Target, NifU domain-containing protein from Desulfobacterales: MENINQLLEGHSQNYREMALQSDQYQPLRDADGYGKRTGQCGDTVEMYLRISNDTIQEVGFQIEGCLNTNACANTLAYMAKGKCMDDAWNLTSSHIIDYLETLPPHENHCADLACGAFYLALKNAQDHKQTPWKKQYQRSVPL

Starting minibinder: GPDLEAMSPAARREYQLDRVAEYDRMLARGELPNARMQKVLAEFFSGKMSAAERRRMLANYPNVRQYMRFYMQ

All structures and binding effects described here are computational predictions, not experimental measurements.

## Variant 1: Q38E

With Q38E, predicted binding is reduced. The binder's Gln38 lies in a loop and packs against target His109, whereas the glutamate variant cannot be placed reliably on the target. A new negative charge near target Glu107 may be unfavorable in this starting design, though that is only an inference. The starting design remains the parent.

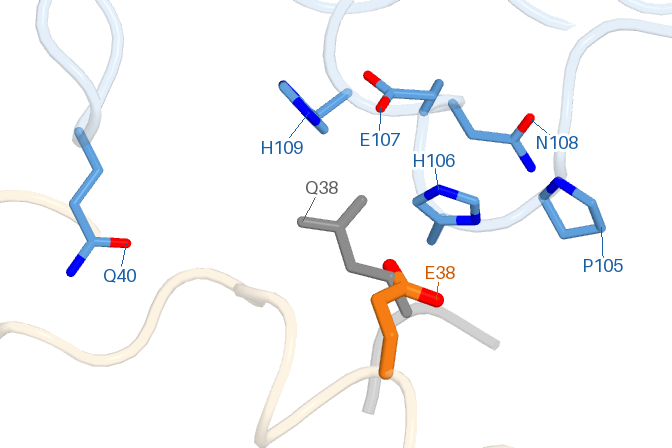
Q38E near target Glu107 and His109, with the old side chain in gray, the new one in orange and target residues in blue. Throughout, dashed lines are the polar contacts of just the one model drawn; the description keeps to bonds found in a majority of the models.

## Variant 2: Y23K

Y23K outperforms the parent in silico. On the binder's first helix, Tyr23 rests against target Arg37 and Gly39 and hydrogen-bonds to the Gln40 backbone. Lysine instead reaches target Asp112 and forms a salt bridge, which plausibly repays the lost aromatic packing. Elsewhere, binder Arg12 gains a salt bridge to target Asp87, while binder Val20 loses contact with target Gly116 and Leu120. This variant becomes the parent.

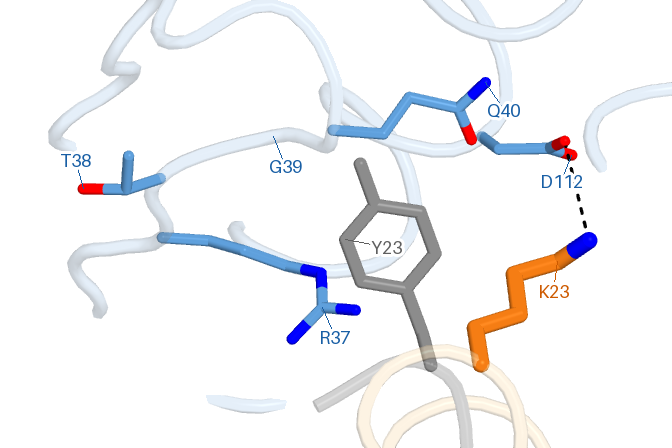
Y23K with target Arg37, Gly39, Gln40 and Asp112.

## Variant 3: Q38D/A42I/M72V

Predicted binding is sharply reduced by Q38D/A42I/M72V. In the parent, binder Gln38 hydrogen-bonds to target Gln40, His109 and the His106 backbone, and packs against Cys41. Binder Ala42 only grazes target His106, and binder Met72 has no lasting contact. The shorter aspartate may fail to maintain the glutamine's network, but without a dependable model of the complex, no single mutation can be blamed. The parent is kept.

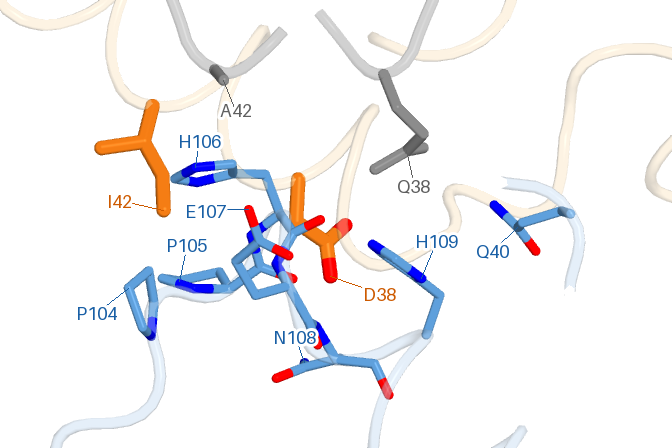
Q38D and A42I near target Gln40, His106 and His109, with the variant overlaid on the parent's pose.

## Variant 4: E5D/R12L/F45I

E5D/R12L/F45I leaves predicted binding essentially unchanged. Leucine at binder position 12 keeps the packing against target Trp89 and Asn90 but gives up arginine's polar bonds to Asp86, Asp87 and Asn90. The binder's new Asp5 hydrogen-bonds to target Asn90, perhaps compensating. On the second helix, Ile45 contacts target His106 as phenylalanine does. These mutations are not carried forward.

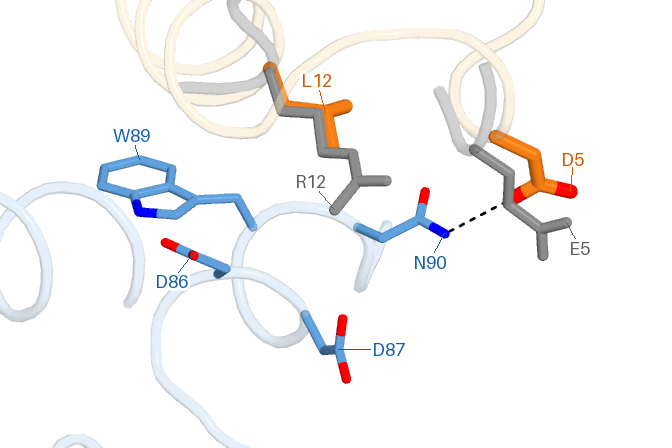
R12L and E5D beside target Asp86, Asp87, Trp89 and Asn90.

## Variant 5: L32R/F45R

L32R/F45R underperforms the parent by a wide margin in silico. Binder Leu32 lightly brushes target Gln40, and binder Phe45 packs against target His106. With both hydrophobic side chains replaced by arginine, no convincing complex emerges. The charges could disturb packing against the histidine or within the binder itself, and the pair is dropped.

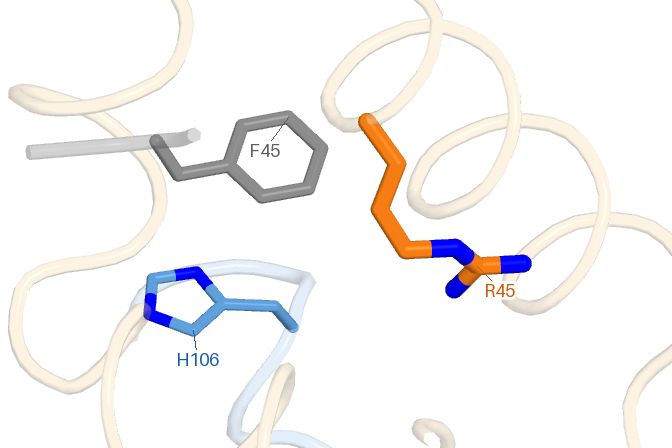
F45R beside target His106, with the variant overlaid on the parent's pose.

## Variant 6: Y71T

Predicted binding holds about level with Y71T. Tyr71, on the binder's fourth helix, lies against target Pro105 and His106, and the smaller threonine retains only the proline contact. The ring therefore seems to contribute little in this parent's pose. With nothing gained, tyrosine stays.

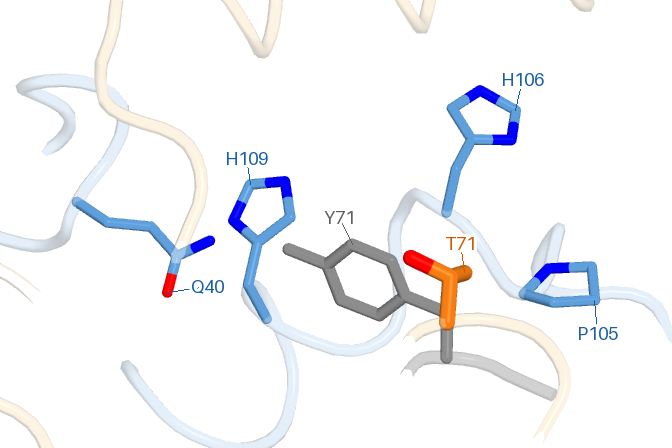
Y71T near target Pro105 and His106.

## Variant 7: M37A/N63E/M72V

M37A/N63E/M72V improves predicted binding. Binder position 37 is in a loop, while 63 and 72 are on the fourth helix. None engages the target consistently before or after mutation, so contacts do not explain the gain. M72V also appeared in variant 3, showing how much its companions can matter. All three mutations enter the parent.

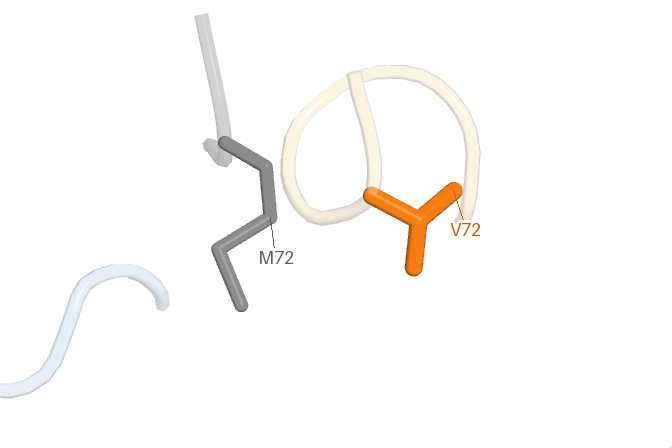
M72V with the old binder overlaid on the new pose and no target residue close enough to draw.

## Variant 8: L4F/L17I

For L4F/L17I, predicted binding is about the same. In the binder's opening loop, position 4 trades contact with target Asn90 for Thr92. On the first helix, Ile17 packs against target Trp89, Tyr119 and Lys123 just as leucine does, suggesting that this largely aromatic patch accepts either aliphatic shape. The parent stands.

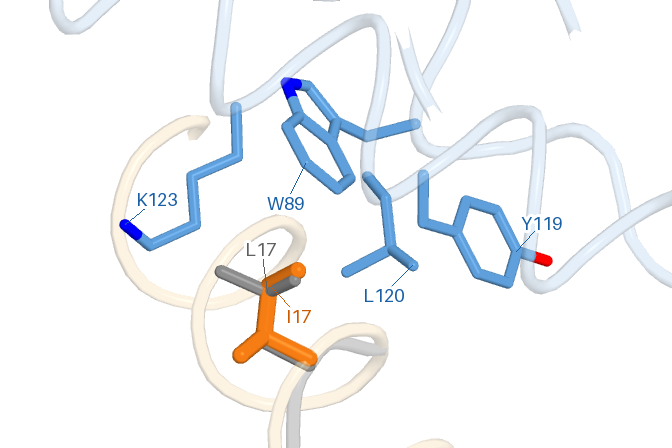
L17I against target Trp89, Tyr119 and Lys123.

## Variant 9: R25E/Q66I

R25E/Q66I outperforms the parent in silico. Neither binder position, on the first and fourth helices respectively, contacts the target steadily in either form, but the interface shifts. Binder Ala42 now packs against target His106, binder Phe45 reaches target Pro105, and binder Tyr67 hydrogen-bonds to that proline's backbone. Backbone hydrogen bonds from binder Val20 and Ala35 are lost. The benefit may come indirectly from how the helices sit, and both mutations are retained.

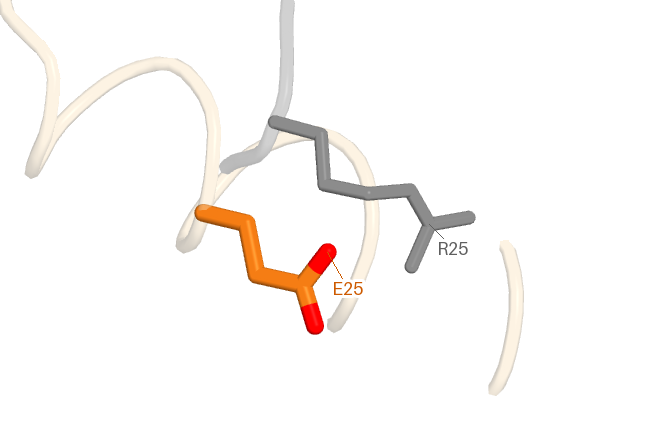
R25E, with no target residue close enough to draw.

## Variant 10: Q16M/L27K/A42E

Q16M/L27K/A42E greatly reduces predicted binding. Binder Gln16 packs between target Trp89 and Tyr119, hydrogen-bonding to the former's backbone and to the tyrosine. Methionine cannot reproduce that polar pairing. The other mutations put charges where binder Leu27 meets target Gly39 and Gln40, and where binder Ala42 meets target His106. The variant's placement is uncertain, so any of these could be responsible. None is kept.

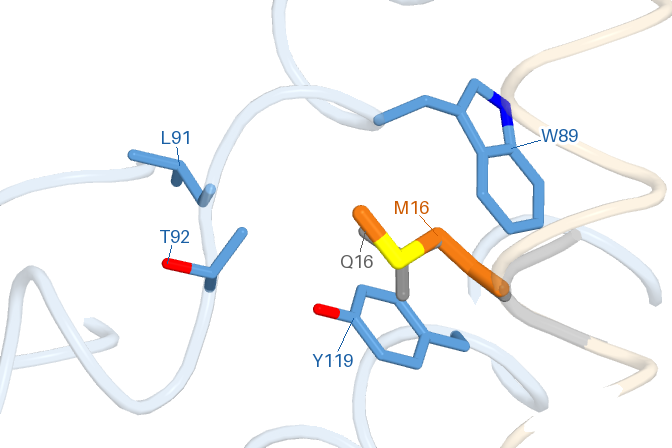
Q16M among target Trp89, Leu91, Thr92 and Tyr119.

## Variant 11: A10E/Q38D

A10E/Q38D has no appreciable effect on predicted binding. Binder position 10 stays clear of the target, and Asp38 loses the glutamine's contacts with target Cys41 and the His106 backbone. However, binder Arg36 takes over the Cys41 packing and forms a salt bridge with target Asp43. This rearrangement may explain why an acid at 38 is tolerated here, although variants 1 and 3 fared poorly. The parent is unchanged.

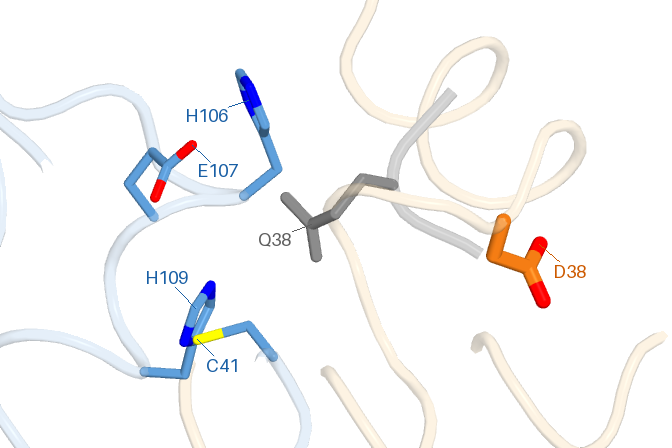
Q38D near target Cys41, His106, Glu107 and His109.

## Variant 12: K48E/R56E/L58H

Predicted binding falls steeply with K48E/R56E/L58H. Binder position 48 is in a loop, and 56 and 58 are on the third helix, all without stable target contacts before or after. The two charge reversals might upset the binder's fold or its overall attraction to the target, but the contacts offer no explanation. The variant is set aside.

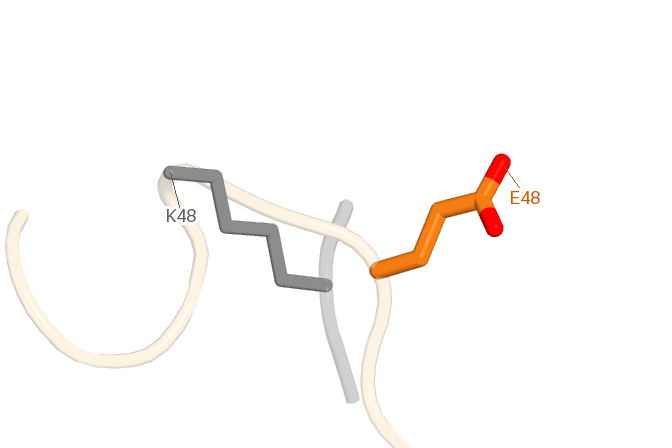
K48E with the old binder overlaid on the new pose and no target residue within drawing range.

## Variant 13: R12L/A42N/Y71Q

R12L/A42N/Y71Q strongly underperforms in silico. In this parent, binder Tyr71 packs against target Gln40, His109 and Asp112 and hydrogen-bonds to Gln40 and Asn108, a larger role than it had when variant 6 was tested. Glutamine touches only target His106. Binder Leu12 again loses arginine's hydrogen bonds, while binder Asn42 maintains contact with target His106. Since R12L was tolerated in variant 4, losing the tyrosine is a plausible cause, though not an isolated one. The parent is retained.

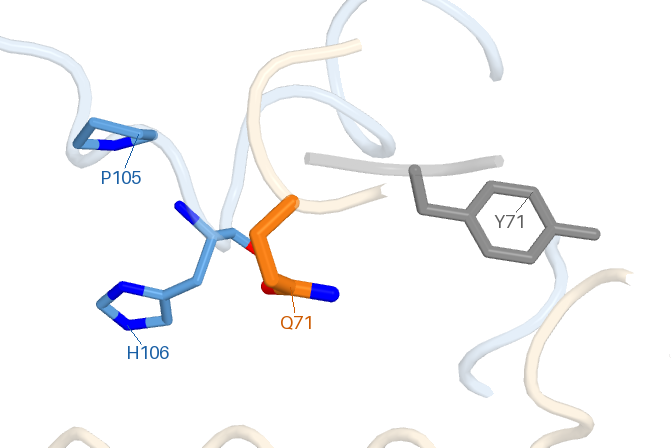
Y71Q near target Pro105 and His106, with the old binder overlaid on the new pose.

## Variant 14: Q16M/L27R/L32G

With Q16M/L27R/L32G, predicted binding is much reduced. Binder position 16 again gives up the side chain that hydrogen-bonds to target Trp89 and Tyr119. Arginine replaces the binder leucine lying against target Gly39 and Gln40, and glycine removes another that skims Gln40. No reliable pose results. Like variant 10, this combines Q16M with a positive charge at 27, so their effects remain entangled. It is not adopted.

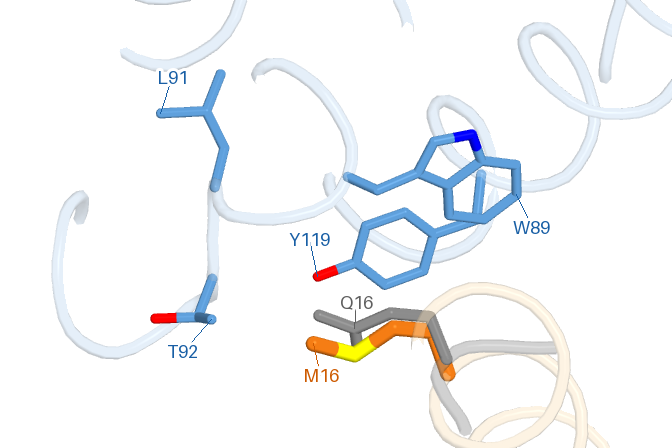
Q16M with target Trp89 and Tyr119 and the neighboring Leu91 and Thr92.

## Variant 15: A42I/M49K/L58H

Predicted binding is improved by A42I/M49K/L58H. Binder Ile42 gives up alanine's contact with target His106, and positions 49 and 58 remain off the interface. In the loop after the first helix, binder Asn34 gains packing and a hydrogen bond with target Gln40, and binder Ala35 settles against target His106. That reseating may outweigh lost contacts from binder Gln38 and Tyr67. A42I and L58H each appeared in an earlier poor variant, so neither is harmful in every setting. This becomes the parent.

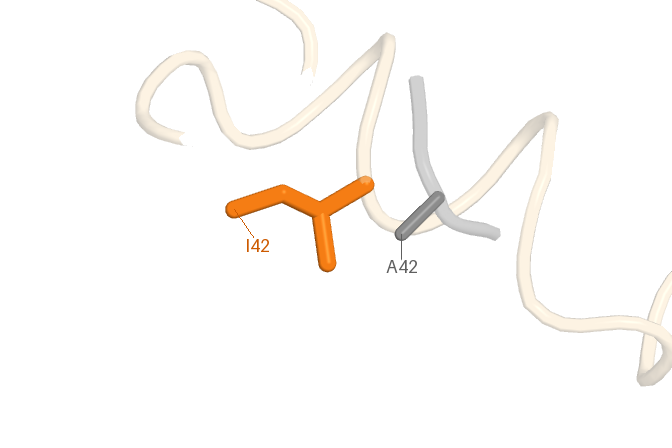
A42I with the old binder overlaid on the new pose and no target residue near enough to draw.

## Variant 16: V20I/R36Y/F45I

V20I/R36Y/F45I markedly underperforms the parent in silico. Binder Arg36 forms salt bridges with target Asp43 and Glu107 and packs against Cys41 and His109, whereas tyrosine only meets His106. Binder Ile20 exchanges contact with target Arg37 for Tyr119, and binder Lys23 now sits near the like-charged Arg37. Binder Ile45 preserves the packing on target Pro105 and His106. The lost salt bridges are a likely cost, though the mutations are not separated. The parent is kept.

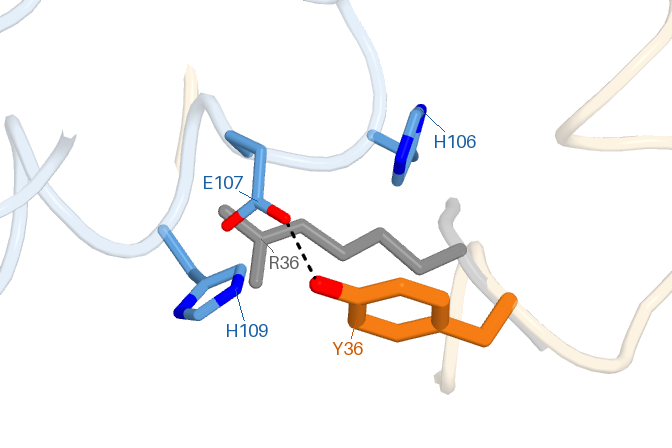
R36Y near target His106, Glu107 and His109, with the old binder overlaid on the new pose.

## What the predictions favor

Variant 15 is the best design overall, with a confidently modelled interface and predicted binding far above the start. It carries Y23K, R25E, M37A, A42I, M49K, L58H, N63E, Q66I and M72V.

Final sequence: GPDLEAMSPAARREYQLDRVAEKDEMLARGELPNARAQKVLIEFFSGKKSAAERRRMHANYPEVRIYMRFYVQ

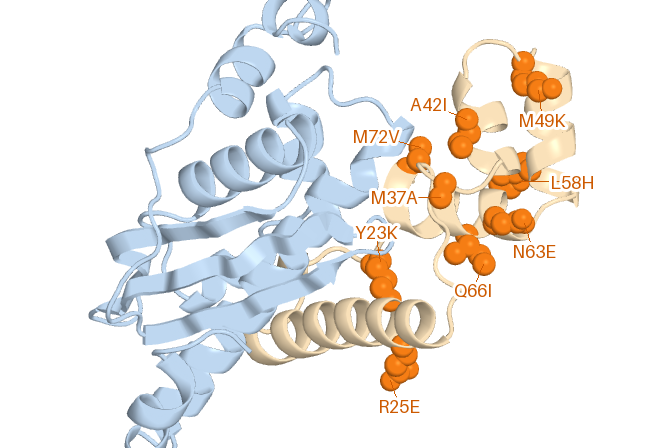
The final complex, with the target in pale blue, the binder in pale orange and side chains that differ from the start as orange spheres.

The predictions favor a first helix that lays aliphatic side chains at binder positions 17 and 20 across target Trp89, Tyr119, Gly116 and Leu120, with Gln16 supplying hydrogen bonds beside them. Complementary charges flank this patch: binder Arg13 pairs with target Asp127, Lys23 with target Asp112, and Asp24 with target Arg37. Lysine at 23 is the only improvement traced to a single mutation.

Along the rest of the interface, the models favor binder leucines at 27 and 32 against target Gln40, and arginine at 36 between target Asp43 and Glu107. They also favor a hydrophobic residue at binder position 45 against target Pro105 and His106, and tyrosines at 67 and 71 that both pack and hydrogen-bond around target His109.

The changes to avoid are those seen only in poorly performing combinations, notably replacing binder Gln16 or Arg36 and putting charges at 27, 32 or 45. Positions away from the target also deserve testing, since most retained mutations make no steady contact with it.